The target was 2-amino-4-hydroxy-6-hydroxymethyldihydropteridine pyrophosphokinase from Marinilabiliaceae, an enzyme of folate biosynthesis. The site comprised an aspartate-rich loop and neighbouring parts of helices and strands, and the binder was a nanobody of 113 residues.

Target sequence: MLNRIIISIGSNIDAHTHIDAAINLLAKHMQVEKMAPRLVTAPIGGIPQPDFVNTAVSGTTYESFNELNKNLKQIENQMGRDRSRPKFGPREIDLDILEWNDKIVDDDFTERDFLQKIYIHLKNK

Starting nanobody: QVQLQESGGGLVQAGGSLRLSCAASGNTSGLYTMGWYRQAPGKEREFVAAIWIIGATDYADSVKGRFTISRDNAKNTVYLQMNSLKPEDTAVYYCASKKGRYWGQGTQVTVSS

Folding the sequences together gives this model.
Amino acid sequence: MLNRIIISIGSNIDAHTHIDAAINLLAKHMQVEKMAPRLVTAPIGGIPQPDFVNTAVSGTTYESFNELNKNLKQIENQMGRDRSRPKFGPREIDLDILEWNDKIVDDDFTERDFLQKIYIHLKNK
Amino acid sequence: QVQLQESGGGLVQAGGSLRLSCAASGNTSGLYTMGWYRQAPGKEREFVAAIWIIGATDYADSVKGRFTISRDNAKNTVYLQMNSLKPEDTAVYYCASKKGRYWGQGTQVTVSS
Repeated sequence: MLNRIIISIGSNIDAHTHIDAAINLLAKHMQVEKMAPRLVTAPIGGIPQPDFVNTAVSGTTYESFNELNKNLKQIENQMGRDRSRPKFGPREIDLDILEWNDKIVDDDFTERDFLQKIYIHLKNK
Repeated sequence: QVQLQESGGGLVQAGGSLRLSCAASGNTSGLYTMGWYRQAPGKEREFVAAIWIIGATDYADSVKGRFTISRDNAKNTVYLQMNSLKPEDTAVYYCASKKGRYWGQGTQVTVSS
């Protein structure tokens, strides 16, 4: 079944390079139709670290929600994400399903102004 | 601004069942995911199960096939049905939302051999 999705993407370690690589890997799991602008944000929490670059892609997938979620985690692991780091520490890549068939599914949406800005951009046109 | 309240814990014999409940109150409009975590004495808190507002679920390997998470959106309540309980399931069980920004106080589950 074809599903409409938005995937949020974040990084603060070689951010633009990691974001480009993540989008290439995402193309194996979805048809990318649109990309949001890349926004720079301060890290959350008290850990000194570089700013994040955040974006999102929208498009479609034939994968189920659980299959896609597992594949996103596998991409994060493949790109060197160390899950033993502090919860708000530096990341090579963060990938999350933001929207699934017109429904928001990521709790960060109500907590992060940049996700709302990204979402508005992807839904305009 | 979200309060989470667990209930349903207790003492049960191995092989038995318990059903945990987590009621959410306050500003519940942004609760797209809810889940259960547990912490045994001397161990780190570990993931047990999650449920998304769309009904999708995920489970830790150690509980697959034995535990079932469900939600009642009208009551803002999430449940964890725990079957075929083992002594290794003994822990304090915590309800969480918003990627661990909000936690309940925990409910003790003790499984005797």

Nothing was measured experimentally: all structures and binding effects were predicted by computation. Residues were numbered sequentially along each chain, without an antibody numbering scheme.

All three binding loops of the starting nanobody met the target. In CDR1, Tyr32 and Thr33 lay along the target segment from Ile104 to Thr110. In CDR2, Trp52, Ile54 and Ala56 gathered around target Phe65, while in CDR3, Lys98, Lys99 and Arg101 formed salt bridges with acidic target residues. Each candidate carried one change to the working design, the best design found up to that point.

## Candidate 1: Tyr32 to Leu

Changing Tyr32 to Leu in CDR1 reduced predicted binding. Leucine kept the tyrosine's contacts with target Ile104, Val105 and Asp107 but no longer reached Asp106 or Thr110. Binder Lys98 also lost its hold on target Asp107 and Thr110. The shorter, branched side chain probably covered this loop less well.

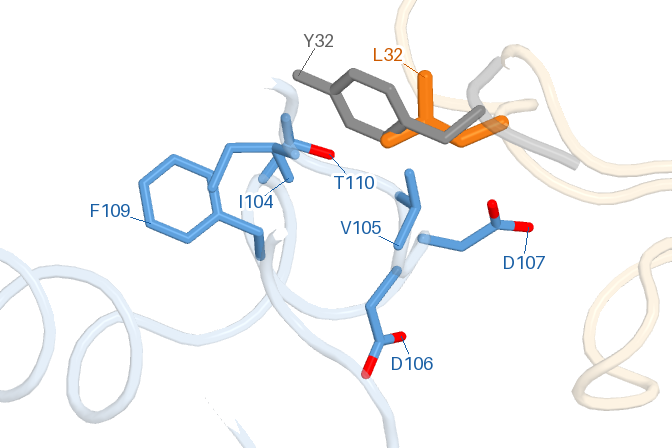
Tyr32 to Leu, with the old side chain gray, the new one orange and target residues, including Ile104 to Asp107 and Thr110, blue. The close-ups each come from a single predicted structure, whose polar contacts are dashed; the description keeps to bonds found in a majority of the models.

## Candidate 2: Lys98 to Arg

Predicted binding was essentially unchanged by Lys98 to Arg in CDR3, and lysine was retained. It had contacted target Asp107, Thr110 and Glu111, whereas arginine formed a salt bridge with Asp96 instead. On so acidic a surface, a positive side chain could apparently exchange partners at little cost.

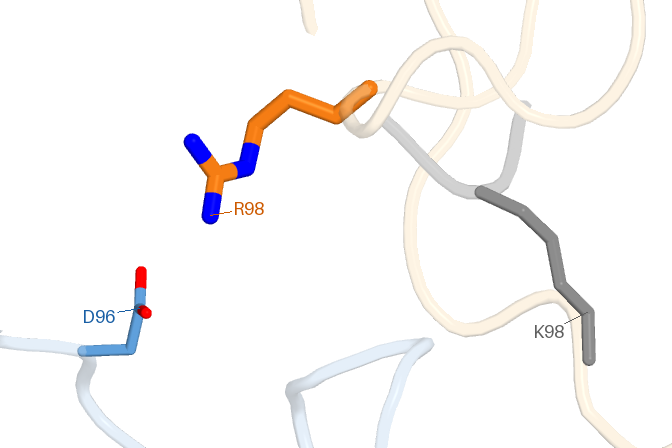
Lys98 to Arg beside target Asp96, with the old binder superimposed on the new pose.

## Candidate 3: Gly100 to Asp

Gly100 to Asp, also in CDR3, left predicted binding about the same and was not adopted. Glycine had grazed target Lys87, and aspartate found no lasting partner. Binder Arg101 gained a salt bridge to target Asp108, perhaps offsetting the contacts that Lys98 lost with target Thr110 and Glu111, and Lys99 with target Asp96.

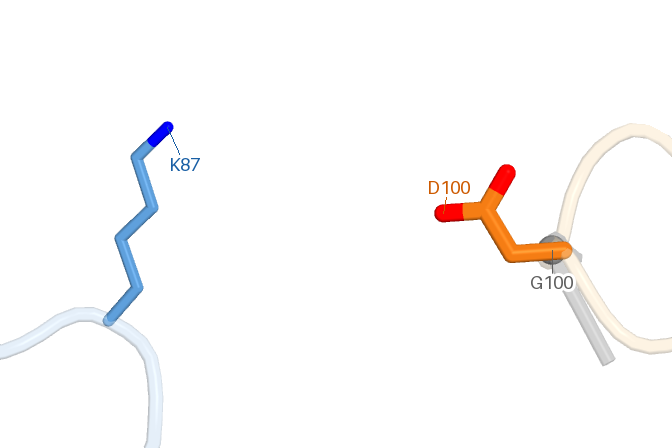
Gly100 to Asp, shown with target Lys87.

## Candidate 4: Tyr32 to Lys

Changing Tyr32 to Lys improved predicted binding, and this candidate became the working design. Lysine lay against target Ile104, Val105 and Asp106 and kept the backbone hydrogen bond to Asp107. Binder Thr33 gained packing against target Asp107, and Arg101 a salt bridge to target Asp108. Binder Lys98 left target Asp107 and Thr110 and came near the like-charged Lys73.

Leucine had also given up Thr110 and disturbed Lys98, so those losses did not separate the two outcomes. Lysine's advantage plausibly came from keeping contact with Asp106 while bringing positive charge to an acidic loop, although it formed no salt bridge itself.

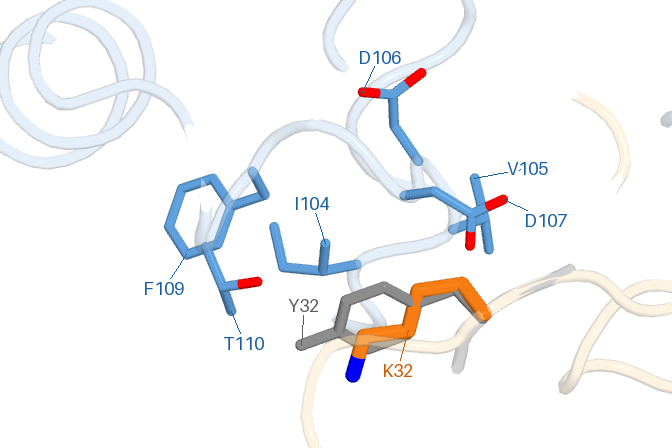
Tyr32 to Lys with target Ile104 to Asp107, Phe109 and Thr110.

## Candidate 5: Gly30 to Ser

With Gly30 changed to Ser in CDR1, predicted binding was reduced. Glycine had only brushed target Asp107 and Thr110. Serine rested against Thr110, but packing was lost between binder Thr33 and target Asp107, and between binder Trp52 and target Val105. Even a small side chain may have altered how the loop sat.

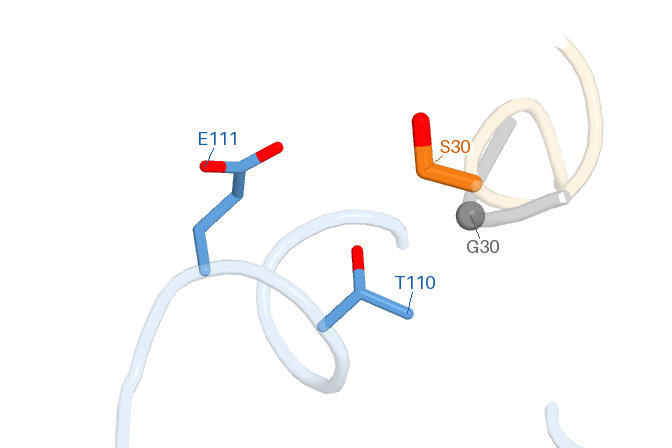
Gly30 to Ser near target Thr110 and Glu111.

## Candidate 6: Lys98 to Asn

The CDR3 change Lys98 to Asn reduced predicted binding. It removed the charge near target Lys73 and restored a backbone hydrogen bond to Asp107, but binder Thr33 lost its packing against that aspartate. Since arginine had been tolerated in the starting design, a long, positive side chain here may have suited the site's overall acidity.

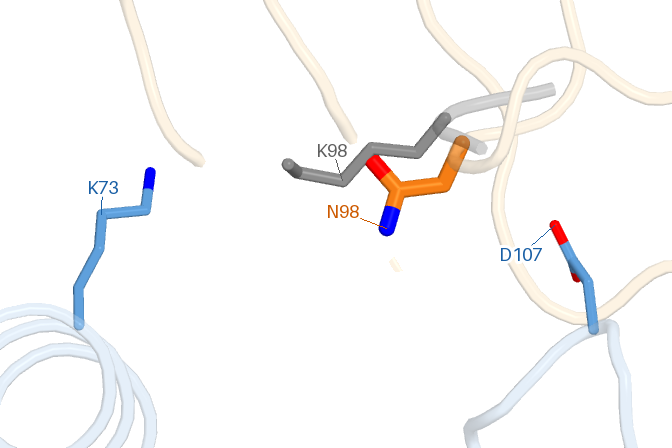
Lys98 to Asn with target Lys73 and Asp107.

## Candidate 7: Thr33 to Val

Predicted binding was reduced when Thr33 in CDR1 was changed to Val. The backbone hydrogen bond to target Asp107 survived, but the side-chain hydrogen bond and packing disappeared. Valine is about the size of threonine and lacks its hydroxyl, which pointed to that group as the useful feature. A new salt bridge from binder Arg101 to target Glu111 did not compensate.

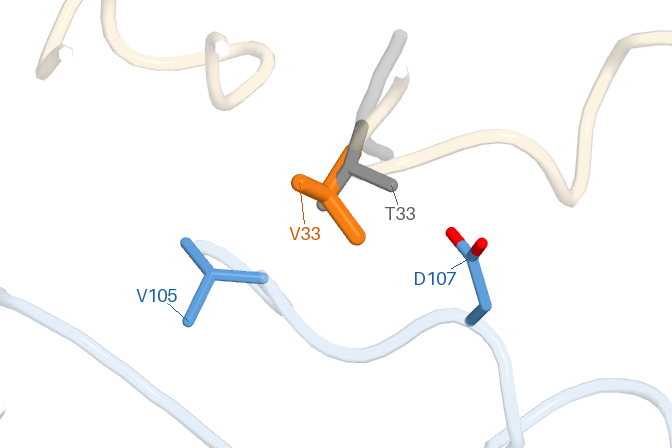
Thr33 to Val beside target Val105 and Asp107.

## Candidate 8: Lys32 to Asn

Lys32 to Asn in CDR1 gave reduced predicted binding. Asparagine kept the contacts with target Val105 and Asp107 and hydrogen-bonded to the backbone of Asp106, but no longer packed against Ile104 or Asp106. Binder Ile53 reached target Lys103, while binder Trp52 left Val105. A short, neutral amide seemed a poor substitute for lysine's length and charge.

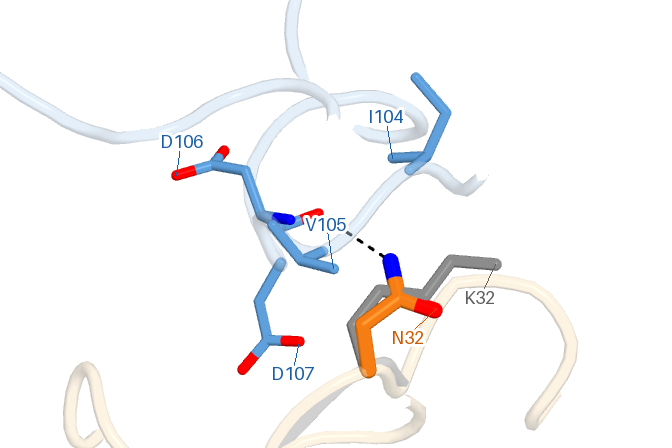
Lys32 to Asn with target Ile104, Val105, Asp106 and Asp107.

## Candidate 9: Gly30 to His

Changing Gly30 to His in CDR1 reduced predicted binding. Like serine, histidine settled against target Thr110 while binder Trp52 lost contact with target Val105. Binder Thr33 lost both its packing and its side-chain hydrogen bond with target Asp107. The shared outcome suggested that glycine's small size or backbone freedom mattered more than the added contact.

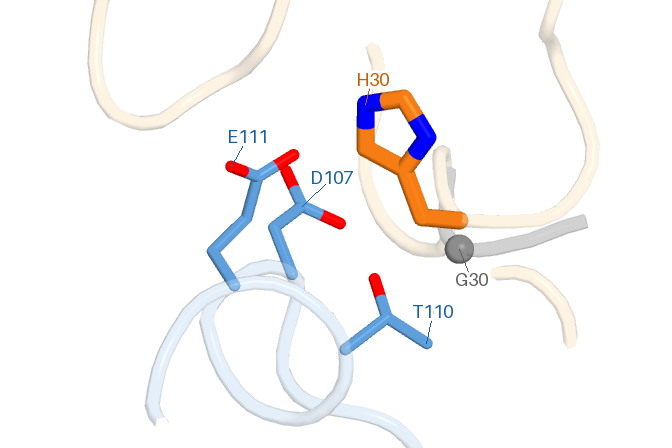
Gly30 to His near target Asp107, Thr110 and Glu111.

## Candidate 10: Trp52 to Val

Predicted binding was greatly reduced by Trp52 to Val in CDR2. Valine touched the same target residues, Phe65 and Val105, but offers much less surface than an indole ring and probably filled this hydrophobic patch poorly. The effect extended to CDR1, where Thr33 lost its side-chain hydrogen bond and packing with target Asp107.

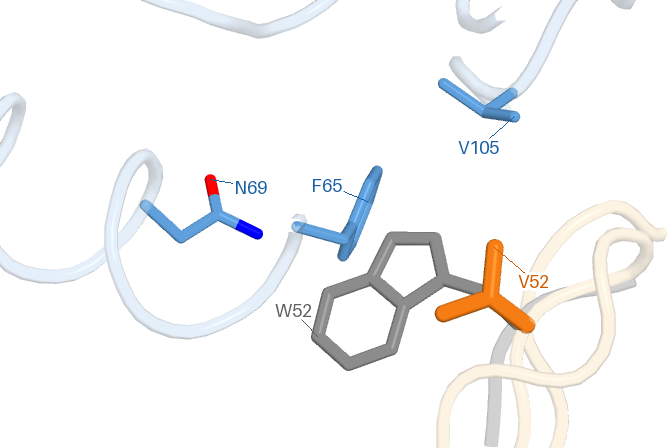
Trp52 to Val with target Phe65, Asn69 and Val105.

## Candidate 11: Ala56 to His

Ala56 to His, also in CDR2, sharply reduced predicted binding. Both residues lay against target Phe65, and binder Gly100 even gained a backbone hydrogen bond to target Lys87, so the contacts did not explain the loss. A bulky, polar ring may have fitted badly where a methyl group had sufficed.

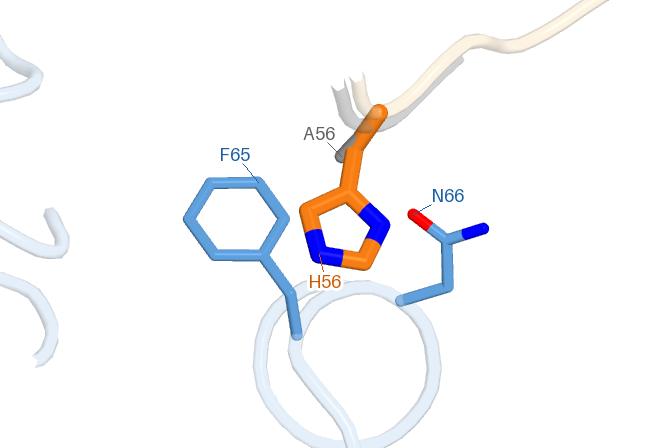
Ala56 to His beside target Phe65 and Asn66.

## Candidate 12: Arg101 to Asp

The charge reversal Arg101 to Asp in CDR3 strongly reduced predicted binding. Arginine, though close to target Arg112, had paired with Asp108 and rested against Glu111. Aspartate paired with target Lys87 instead, and binder Lys99 also lost its bridge to Asp108. Binder Lys98 gained contacts with target Asp107 and Glu111, but abandoning Asp108 and adding negative charge beside an acidic loop probably cost more.

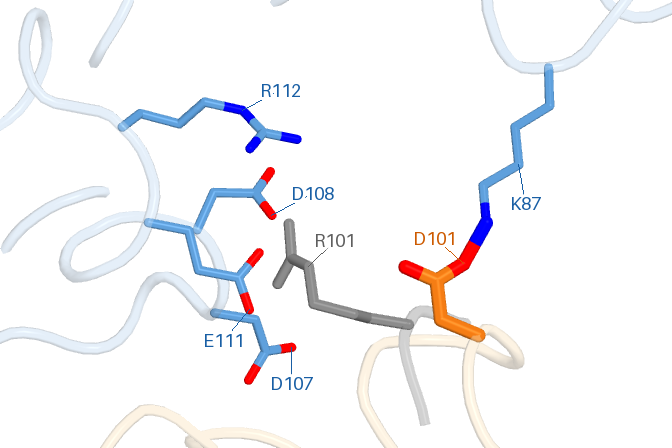
Arg101 to Asp with target Lys87, Asp107, Asp108, Glu111 and Arg112.

## Candidate 13: Tyr102 to Arg

When Tyr102 in CDR3 was changed to Arg, predicted binding was greatly reduced. Tyrosine had made only glancing contact with target Glu111, and arginine made no stable contact. Binder Thr33 lost its side-chain hold on target Asp107, and Trp52 its contact with target Val105. The ring may have helped position the binding loops, a role that extra positive charge could not fill.

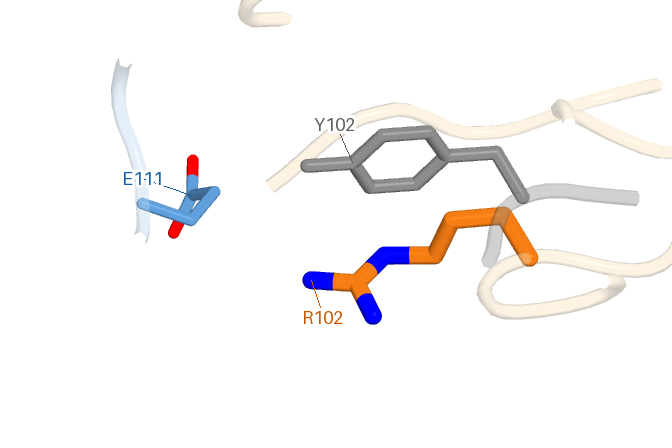
Tyr102 to Arg, shown with target Glu111.

## Candidate 14: Asp58 to Trp

A large reduction in predicted binding followed Asp58 to Trp in CDR2. Aspartate had scarcely reached target Lys73, whereas tryptophan lay against Asn66 and Lys70. These added contacts did not account for the result, though a small acidic residue may have suited the nearby target lysines better than a large aromatic one.

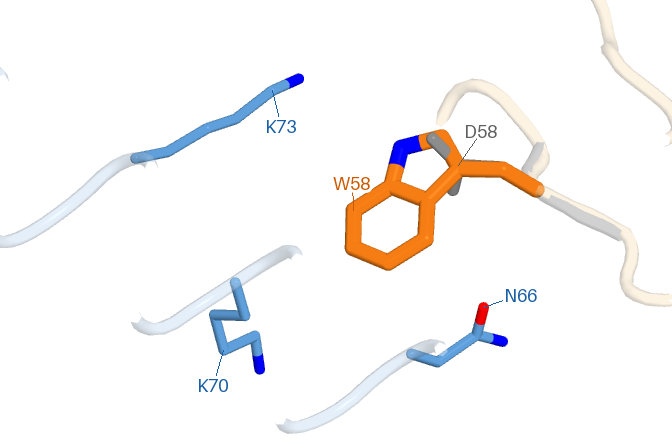
Asp58 to Trp with target Asn66, Lys70 and Lys73.

## Candidate 15: Ser97 to Asn

Predicted binding was improved by Ser97 to Asn in CDR3, which joined Lys32 in the working design. Serine had been at the limit of contact with target Asp107, while asparagine packed against it and formed a hydrogen bond. The longer side chain probably brought a donor within reach of the aspartate, and no other contacts were lost.

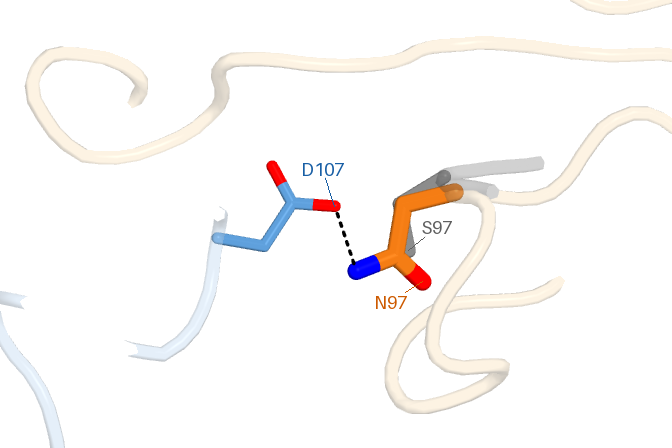
Ser97 to Asn beside target Asp107.

## Candidate 16: Gly30 to His

Gly30 to His, now made alongside Asn97, again reduced predicted binding. Histidine rested against target Thr110, replacing glycine's faint contacts with Asp106, Asp107 and Thr110. This time nothing was lost elsewhere, so the earlier disturbances at binder Thr33 and Trp52 could not be the whole explanation. A preference of CDR1 itself for glycine remained plausible.

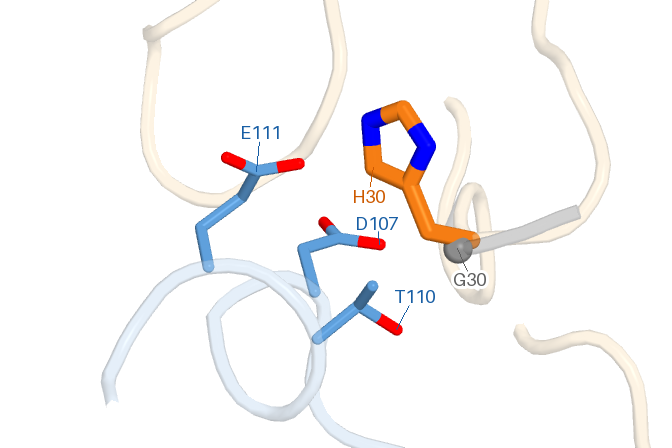
Gly30 to His with target Asp107, Thr110 and Glu111.

## Candidate 17: Thr33 to Lys

Changing Thr33 to Lys in CDR1 greatly reduced predicted binding. Despite its complementary charge, lysine kept only the backbone hydrogen bond to target Asp107. The CDR3 salt bridges also shifted: Lys98 gained target Asp96 and Asp106, Lys99 lost Asp106, and Arg101 moved from target Asp108 to Glu111. As with valine, the missing hydroxyl was a likely cause, perhaps compounded by lysine's length.

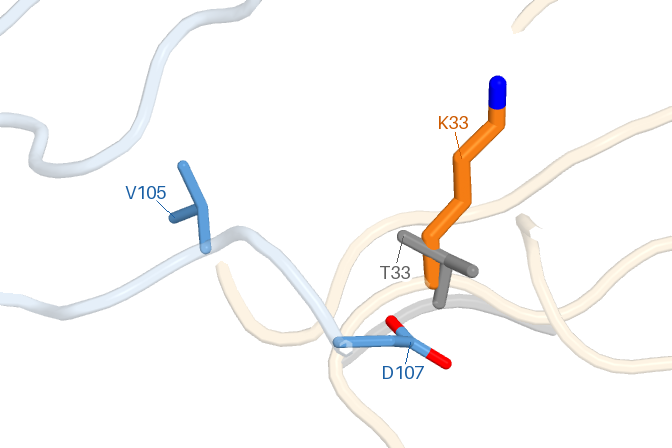
Thr33 to Lys beside target Val105 and Asp107.

## The final design and the target's preferences

The best design was candidate 15, which carried Tyr32 to Lys and Ser97 to Asn. Its predicted binding was greatly improved over the start, and its interface was modelled with confidence.

Final nanobody: QVQLQESGGGLVQAGGSLRLSCAASGNTSGLKTMGWYRQAPGKEREFVAAIWIIGATDYADSVKGRFTISRDNAKNTVYLQMNSLKPEDTAVYYCANKKGRYWGQGTQVTVSS

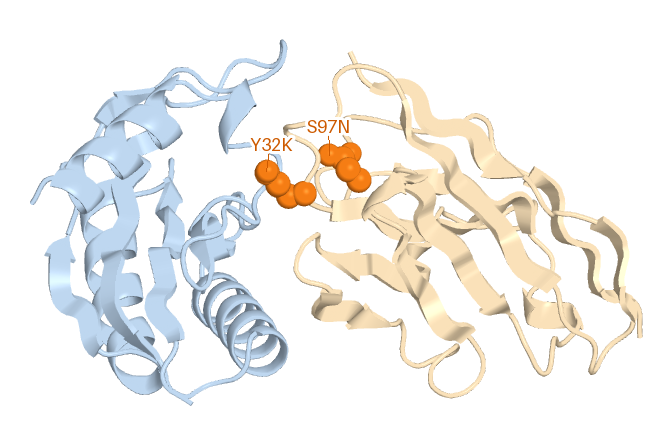
The final complex, with the target pale blue, the binder pale orange and the changed side chains, Lys32 and Asn97, as orange spheres.

The predictions favored a binder that surrounded target Asp107 with hydrogen bonds, from the backbone at positions 32 and 33 and from the compact polar side chains of Thr33 and Asn97. Position 32 did best with a long, positive side chain lying along target Ile104 to Asp107. Positive residues also suited CDR3, where Lys99 paired with target Asp96, Asp106 and Asp108, Arg101 shared Asp108, and position 98 accepted lysine or arginine. Around target Phe65, the favored arrangement was a large aromatic residue at binder position 52 and a small one at 56, together with the hydrophobic Ile54, which, like Lys99, was never varied.

The predictions disfavored losing the hydroxyl at binder position 33, shortening the side chain at 32 or 52, and reversing the charge at 101. They also favored keeping Gly30, Asp58 and Tyr102, the last of which hydrogen-bonded to target Glu111 in the final model. Added bulk at positions 30, 56 and 58 reduced predicted binding, as did new positive residues at 33 and 102, despite the acidity of the site.